Mutating an antibody Fv against the Hpt protein of Catenovulum

The target was the Hpt protein from Catenovulum: MSDVPVYDPNVLTSLIGDDQQSIQEYKSEFLKQCVPSLREIAAAFNKNDKTAVKEAAHYLKTSAKAVGALRCANRLQAIEDSALAEQRAELKQHITQLQTDIRDLKKEFR

The starting design, numbered sequentially along each chain, was: VH: DVQLQESGPGLVKPSQSLSLTCTVTGYEINYHAMSNWIRQFPGNKLEWMGYILMFGMVKYNPSLKSRISITRDTSKNQFFLQLNSVTTEDTATYYCAIYGKKDRYWGQGTLVTVSA VL: DIVLTQSPTIMSVSPGEKVTLTCSASSSVSSSRLYWYQQKPGSSPKVWIYSTSNLASGVPARFSGSGSGTSYSLTISSMEAEDAASYFCLQRYSGRRTFGGGTKLELK

A model of the two together, with the target as the first chain:
């Protein structure tokens, strides 16, 4: 997990080009999406609903990959995998760590 | 199998708005698909009009940006084109297209004629 | 904005002949973002070559692409009847897409 880069700026520029205003808007929108997605993942985890956890994690993971949030994307993959494998202790650890990974991403976006 | 189908009026009067729908089956247009509109004029010239991407964010051809709007409804797996204040120069075949990572899917195209 | 110029507008070629289609850019373009599309009458365009030289799935090996900077080409080593179509180059730049004017390739 920690050997994956937090952020790769080339991912987003290769997708949408190098307009800095547009790049900042996509970064901001991704961070805004993280809040409801974390809540949805946590709520699904508390209900012990593995399919809802996997689907919510998949949704945010797709956006994370597109903006170049590689560590977040890798963490969300681990959340999907742990949910489907019903590894509840590992899943809880990954959900907790995702919050830190998002915080680290926010620092990199500056 | 992925299918894209354009629908809308084939005839539009000058100064009115052109509105088209792209209905997509076999592919989800959520965050990871770039949903495009392209048109082809009677002389075969192709023009990329714009796309809608993650978070509903758009990029438009600068020649059109004051007249064009691209939106989507992910619950219906559809995306839309609105082109305002049309003239006869907007007569063209309009295509919708989805660009994934390596995949390129196009509709069959729909002819829109702008005529009084 | 980058303008892509394709000349000639129409090219007539006998079966078995080598075909070279050209695409000139008004300023340097990235070879990783240069594409070729094939369009047959009554059909939508199809990506034929991506990133200058990579053939799309199902494209015959007689096709190839090359180029860099402002000059790009699509080559057919031996013209076949099914190759008669319009060919467009496309550049992806700053999230935008610009098509060339196209070359209609006809069988003589």
């Amino acid at each position: 997990m920690s050997d994956v880069p937090v952020y790769d700026p080339n991912v987003l520029t290769s997708l949408i080009g190098d307009d800095q205003q547009s790049i900042q808007e996509y970064k901001s929108e991704f961070l805004k999406q993280c809040v409801p997605s974390l809540r949805e993942i946590a709520a699904a985890f508390n209900k012990n609903d593995k399919t809802a956890v996997k689907e919510a994690a998949h949704y945010l993971k797709t956006s994370a990959k597109a903006v170049g949030a590689l560590r977040c994307a890798n963490r969300l993959q681990a959340i999907e995998d742990s949910a489907l494998a019903e590894q509840r202790a590992e899943l809880k650890q990954h959900i907790t760590q995702l919050q830190t990974d998002i915080r680290d991403l926010k620092k990199e976006f500056r | 199998d992925v299918q894209l189908q354009e629908s809308g009026p084939g005839l539009v009067k000058p100064s009115q708005s052109l509105s088209l729908t792209c209905t997509v089956t076999g592919y989800e247009i959520n965050y990871h698909a770039m949903s495009n509109w392209i048109r082809q004029f009677p002389g075969n010239k192709l023009e990329w009009m714009g796309y809608i991407l993650m978070f509903g964010m758009v990029k438009y051809n600068p020649s059109l940006k004051s007249r064009i709007s691209i939106t989507r409804d992910t619950s219906k797996n559809q995306f839309f084109l609105q082109l305002n204040s049309v003239t006869t120069e907007d007569t063209a075949t309009y295509y919708c297209a989805i660009y994934g990572k390596k995949d390129r899917y196009w509709g069959q195209g729909t002819l829109v004629t702008v005529s009084a | 904005d980058i303008v892509l110029t394709q000349s000639p507008t129409i090219m007539s070629v006998s079966p078995g002949e080598k075909v070279t289609l050209t695409c000139s850019a008004s300023s340097s373009v990235s070879s990783s973002r240069l594409y070729w599309y094939q369009q047959k009458p009554g059909s939508s365009p199809k990506v034929w070559i991506y990133s200058t030289s990579n053939l799309a799935s199902g494209v015959p090996a007689r096709f190839s692409g090359s180029g860099s900077g402002t000059s790009y080409s699509l080559t057919i080593s031996s013209m076949e009847a099914e190759d008669a179509a319009s060919y467009f180059c496309l550049q992806r730049y700053s999230g935008r897409r610009t098509f060339g004017g196209g070359t209609k390739l006809e069988l003589k």

All structures and binding changes described here were predicted by computation, and none was observed in an experiment.

The first mutant changed VL tyrosine 93, which had no stable contact with the target, to serine. Predicted affinity increased, and the mutation was kept. Ser93 made no lasting contact either, but VL Arg33 gained a hydrogen bond to the backbone of target Thr13. The benefit may have been indirect, with the smaller side chain letting nearby loops settle.

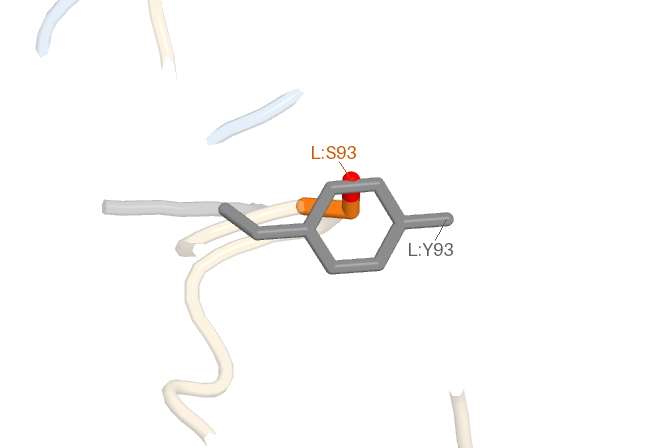
VL tyrosine 93 to serine, with the old side chain gray and the new one orange; target residues, blue in other close-ups, are too distant to appear. In every panel, a dashed line is a polar contact in that particular model; the description keeps to bonds found in a majority of the models.

Next, VH tyrosine 31 was changed to arginine. The tyrosine had packed against target Tyr59 and hydrogen-bonded to it. Predicted affinity decreased sharply, and the mutation was dropped. No reliable bound structure emerged, so the design at this stage may have depended on the contact between the two tyrosines.

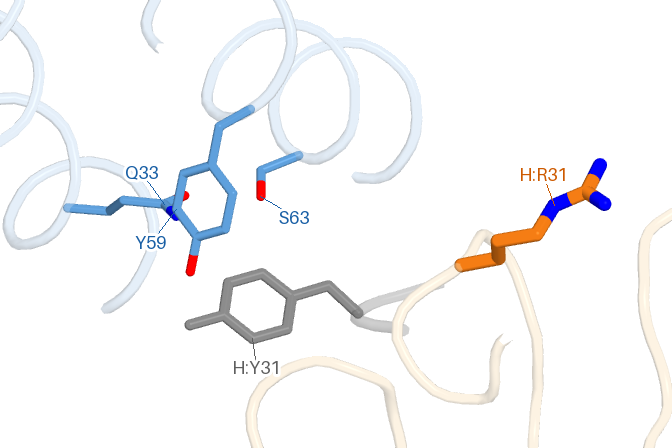
VH tyrosine 31 to arginine, overlaid on the earlier pose, with target Gln33, Tyr59 and Ser63.

VH methionine 34, which rested against target Leu15, was changed to isoleucine. A large decrease in predicted affinity followed, and methionine stayed. The mutant could not be placed on the target with confidence. Both residues are hydrophobic, but isoleucine branches close to the backbone and perhaps could not fit where the flexible methionine did.

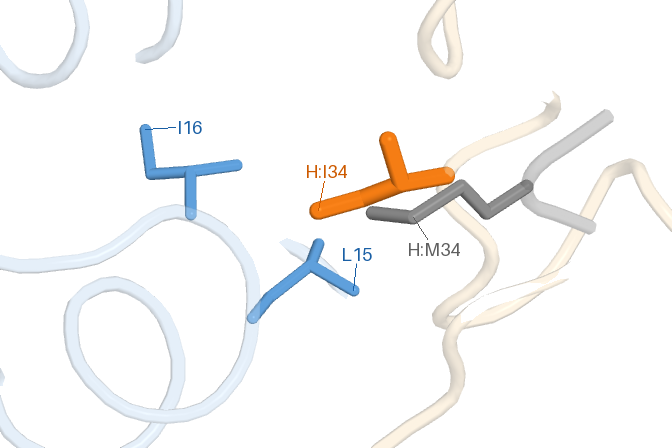
VH methionine 34 to isoleucine, with target Leu15 and Ile16.

A double mutant combined VH tyrosine 31 to arginine with VH methionine 34 to glutamine, replacing the residues that touched target Tyr59 and Leu15. Predicted affinity decreased greatly, and neither mutation was kept. The binding geometry was uncertain. Because Arg31 alone had been so damaging, the effect of glutamine could not be judged.

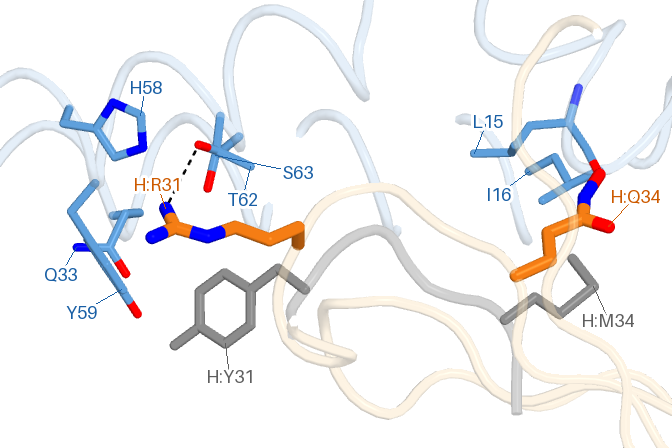
VH tyrosine 31 to arginine and methionine 34 to glutamine, with target Leu15, Ile16, Tyr59 and Thr62.

VH methionine 57 lay against target Glu25, Tyr26 and Glu29 and was changed to phenylalanine. This decreased predicted affinity steeply, and the mutant was set aside. There was no trustworthy model of the complex, but a rigid ring may have been too bulky for this face of the target helix.

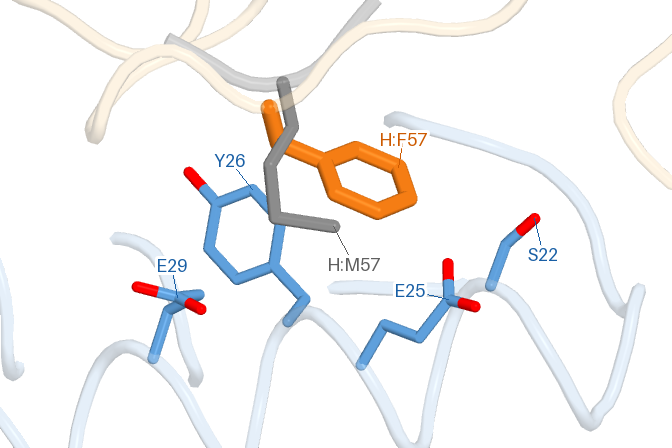
VH methionine 57 to phenylalanine, with target Ser22, Glu25, Tyr26 and Glu29.

Three mutations then came together: VH tyrosine 31 to arginine, VH methionine 54 to isoleucine and VL serine 30 to arginine. Tyr31 had touched target Tyr59, Met54 had touched target Tyr26, Ala66 and Val67, and Ser30 had no regular partner. Predicted affinity decreased sharply, and the set was discarded. The bound arrangement was again unresolved, which Arg31 alone could have explained.

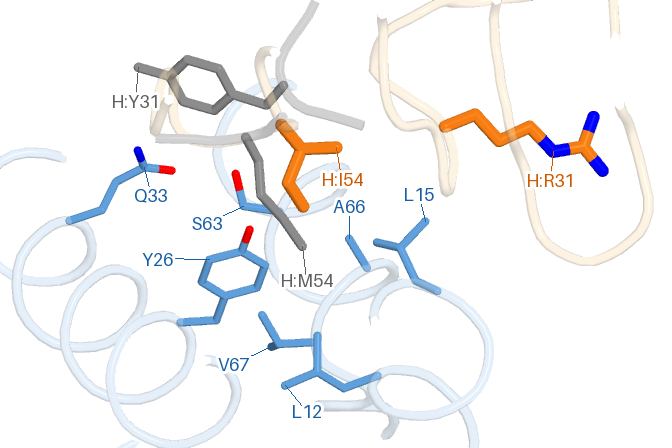
VH methionine 54 to isoleucine and tyrosine 31 to arginine, with target Tyr26, Gln33, Ala66 and Val67.

Another mutant paired VH serine 35 to glycine with VH leucine 53 to phenylalanine. Ser35 had no persistent contact, while Leu53 touched target Leu15 and Tyr26. Predicted affinity increased, making this the best design so far. Phe53 kept both partners and also reached target Ile16, whereas Gly35 remained unengaged. VH His32 gained a hydrogen bond to target Ser63, and VH Lys59 gained one to the backbone of target Ile16, although the contacts of VH Met34 with target Leu15 and VL Arg33 with target Thr13 were lost. The ring plausibly covered the hydrophobic patch more fully, but neither mutation was tested alone.

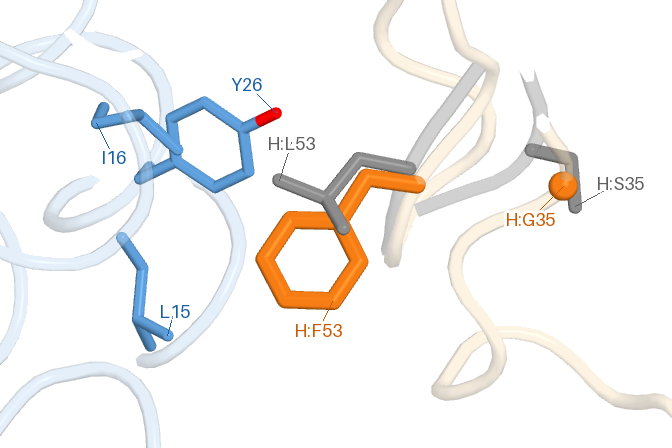
VH leucine 53 to phenylalanine and serine 35 to glycine, with target Leu15, Ile16 and Tyr26.

That design received VH methionine 54 to isoleucine, VH methionine 57 to isoleucine and VL serine 30 to arginine. Met54 had contacted target Tyr26, Ala66 and Val67, Met57 had contacted target Glu25, Tyr26 and Glu29, and Ser30 still lacked a partner. The result was an increase in predicted affinity, and all three were carried forward. Arg30 formed a salt bridge with target Asp18. Ile54 retained target Tyr26 and Ala66, Ile57 retained target Glu25 and Tyr26, and VH Phe55 took over the contact with target Val67. Charge pairing and less flexible hydrophobic side chains may both have helped, though their shares could not be separated.

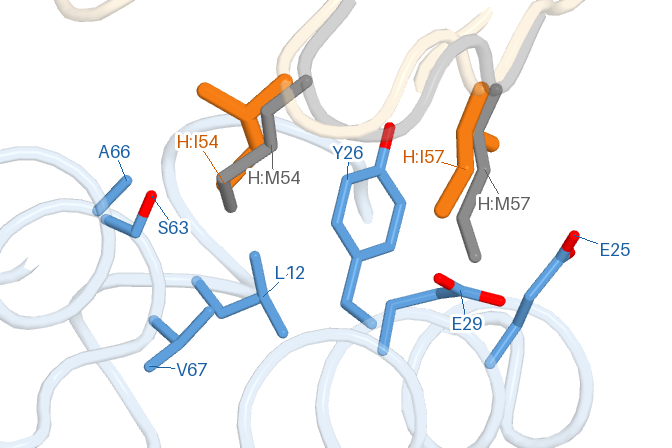
VH methionines 54 and 57 to isoleucine, with target Glu25, Tyr26, Glu29, Ala66 and Val67.

VH isoleucine 54 to valine was then tried with VH phenylalanine 55 to histidine. Ile54 had touched target Tyr26 and Ala66, and Phe55 had sat among target Tyr26, Glu29, Phe30, Gln33, Ser63 and Val67. Predicted affinity decreased greatly, so both were rejected. Val54 preserved the isoleucine's contacts and added target Ser63, but His55 held only target Glu29 and Gln33. The polar ring probably suited this partly hydrophobic site poorly, although valine may have contributed.

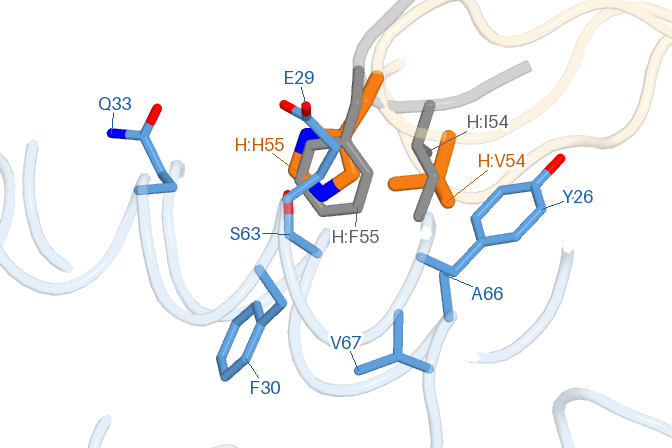
VH phenylalanine 55 to histidine and isoleucine 54 to valine, with target Tyr26, Glu29, Phe30, Ala66 and Val67.

VH phenylalanine 55 to histidine, at that same site, was also combined with VL arginine 92 to asparagine. Arg92 had hydrogen-bonded to the backbone of target Ser14. There was a large decrease in predicted affinity, and the pair was dropped. Asn92 bonded to the backbone of target Leu15 instead, while His55 touched only target Glu29. Both histidine mutants thus lost packing against target Tyr26, Phe30 and Val67, suggesting a shared cause.

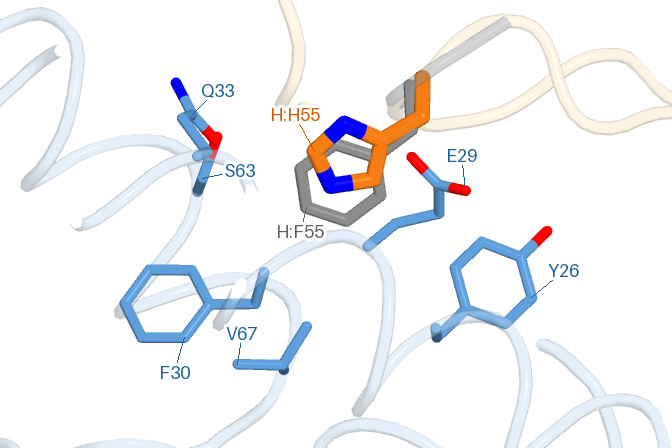
VH phenylalanine 55 to histidine, with target Tyr26, Glu29, Phe30 and Val67.

VH isoleucine 57, which leaned on target Glu25 and Tyr26, was changed to serine. Predicted affinity decreased steeply, and isoleucine was retained. No dependable complex was modelled. A small polar residue presumably could not replace the nonpolar surface that met the helix.

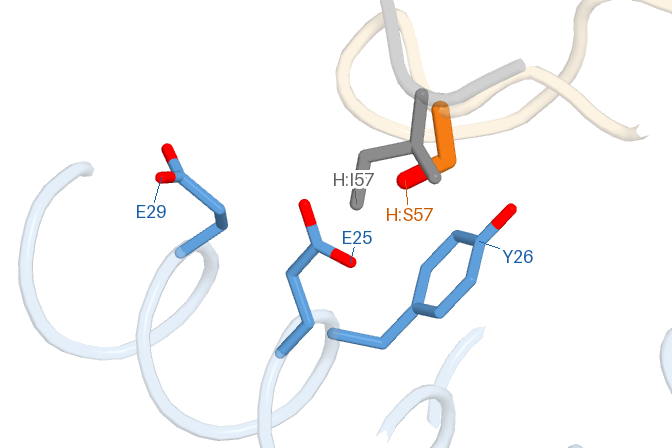
VH isoleucine 57 to serine, overlaid on the earlier pose, with target Glu25, Tyr26 and Glu29.

VH tyrosine 31 to arginine was next made in the best design so far, where the tyrosine touched target Tyr59 and Thr62 without a hydrogen bond. Predicted affinity was essentially unchanged, and the mutation was not adopted. Arg31 kept only the contact with target Thr62. A mutation that had been very costly was now tolerated, perhaps because contacts gained elsewhere had reduced the reliance on this position.

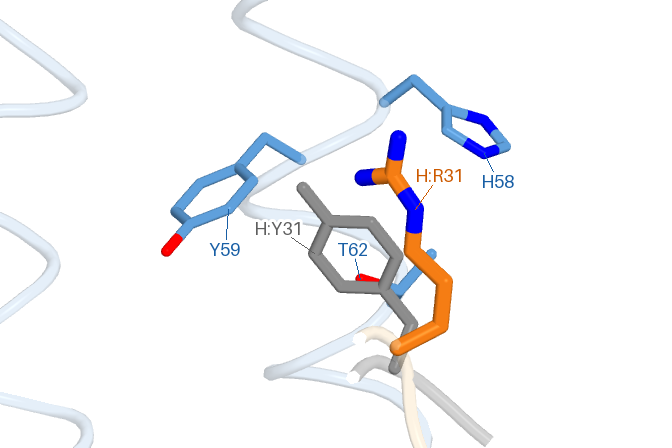
VH tyrosine 31 to arginine, with target His58, Tyr59 and Thr62.

VH isoleucine 57, still against target Glu25 and Tyr26, was changed to alanine. The decrease in predicted affinity was large, and the mutant was discarded. Its position on the target was uncertain. Since alanine is nonpolar, lost bulk seemed a better explanation than polarity for both this result and that of serine.

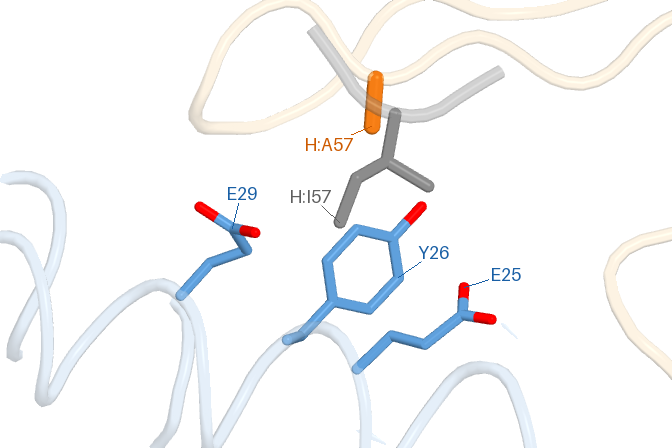
VH isoleucine 57 to alanine, with target Glu25, Tyr26 and Glu29.

VL glycine 95, which only grazed target Ile16 and Gly17, was changed to leucine. Predicted affinity increased, and this became the best design so far. Leu95 packed against target Asp19. VH Tyr51 also gained a hydrogen bond to target Tyr26, and VH Lys59 a salt bridge with target Glu25, while VL Arg33 traded its bond to the backbone of target Thr13 for packing. The added side chain probably filled space beside the target loop and adjusted how both chains sat.

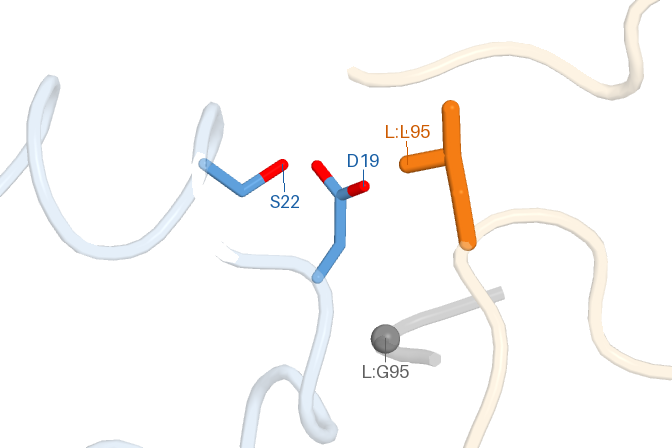
VL glycine 95 to leucine, with the earlier binder overlaid on the new pose beside target Asp19 and Ser22.

A triple mutant carried VH tyrosine 31 to arginine, VH methionine 34 to glutamine and VL leucine 95 to glycine. Tyr31 had only brushed target Thr62, Met34 had touched target Leu15 and Ile16, and Leu95 had touched target Asp19. Predicted affinity decreased, and none was kept. Arg31 hydrogen-bonded to target Gln33 and Gln34 to the backbone of target Leu15, but Gly95 made only glancing contact, and the recently gained bonds of VH Tyr51 and Lys59 disappeared. The new polar contacts apparently did not repay the losses, which may have come largely from removing Leu95.

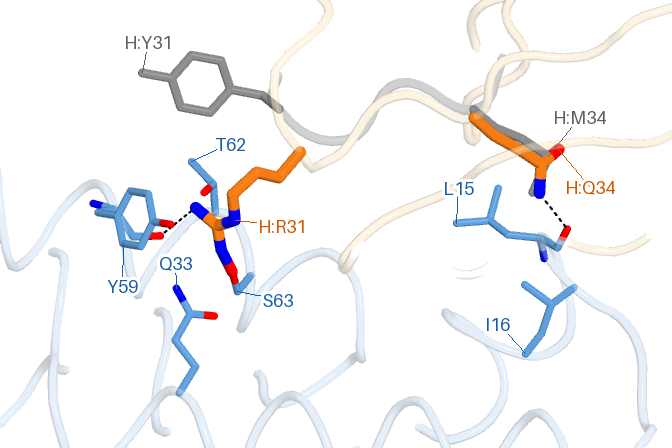
VH tyrosine 31 to arginine and methionine 34 to glutamine, with the earlier binder overlaid on the new pose beside target Leu15, Ile16, Gln33 and Tyr59.

VH tyrosine 31 to aspartate was paired with VL serine 93 to glycine. Tyr31 scarcely reached target Thr62, whereas Ser93 by now hydrogen-bonded to target Asp18, both backbone to backbone and through a side chain. The pair decreased predicted affinity and was dropped. Asp31 bonded to target Tyr59, but Gly93 merely skimmed target Gly17, and VH Tyr51 lost its bond to target Tyr26. A looser hold on the target loop was a plausible cause, though aspartate could not be excluded.

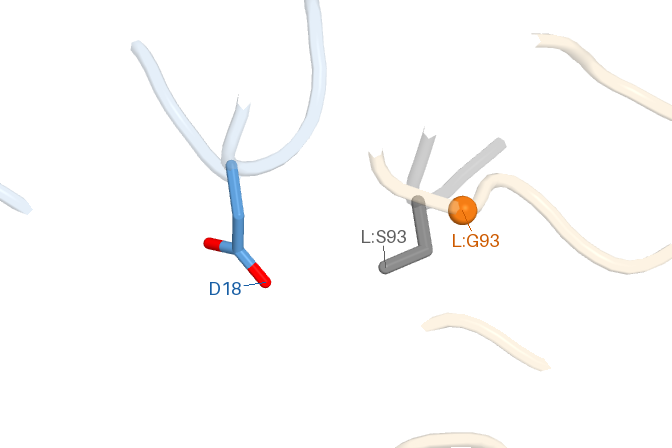
VL serine 93 to glycine, with target Asp18.

VH isoleucine 57 to alanine was tried in this newer background, where the isoleucine touched target Glu25, Tyr26 and Glu29. Predicted affinity decreased sharply, and isoleucine remained. Once more no convincing complex emerged, suggesting that gains elsewhere had not relieved the need for bulk here.

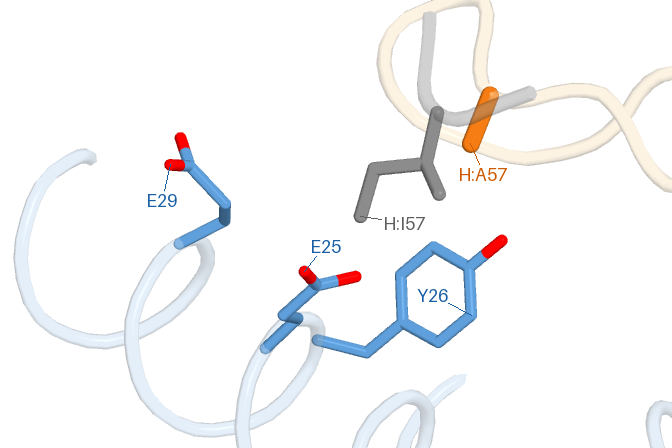
VH isoleucine 57 to alanine, beside target Glu25, Tyr26 and Glu29.

The best design overall carried VH Gly35, Phe53, Ile54 and Ile57 with VL Arg30, Ser93 and Leu95, and its predicted affinity was greatly increased over the start. Its sequence was: VH: DVQLQESGPGLVKPSQSLSLTCTVTGYEINYHAMGNWIRQFPGNKLEWMGYIFIFGIVKYNPSLKSRISITRDTSKNQFFLQLNSVTTEDTATYYCAIYGKKDRYWGQGTLVTVSA VL: DIVLTQSPTIMSVSPGEKVTLTCSASSSVRSSRLYWYQQKPGSSPKVWIYSTSNLASGVPARFSGSGSGTSYSLTISSMEAEDAASYFCLQRSSLRRTFGGGTKLELK

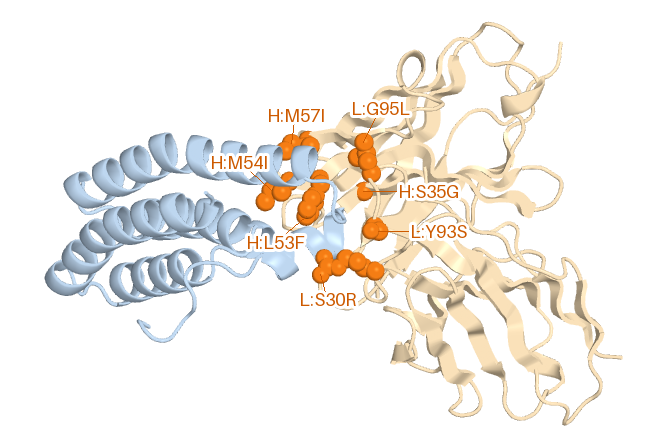
The final complex, with the target pale blue, the binder pale orange and the mutated side chains shown as orange spheres.

The predictions favored a hydrophobic VH loop gathered around target Tyr26. VH Phe53 and Met34 covered target Leu15 and Ile16, VH Ile54 met target Ala66, and VH Phe55 reached target Phe30 and Val67. VH position 57 called for a medium-sized nonpolar side chain, isoleucine or methionine. Around this core, the favored polar contacts joined VH Tyr51 to target Tyr26, VH Lys59 to target Glu25, and VL Arg92 and Arg97 to the target backbone around Ser14 and Leu15. The acidic target loop was best met by positive charges and hydrogen bonding from VL Arg30, Arg33 and Ser93 at target Asp18, with VL Leu95 against target Asp19.

The predictions disfavored alanine, serine or phenylalanine at VH 57 and isoleucine at VH 34. On evidence from combined mutations, they also argued against histidine at VH 55 and glycine at VL 93. Arginine at VH 31 was tolerated only after the rest of the interface had developed, and even then brought no predicted gain.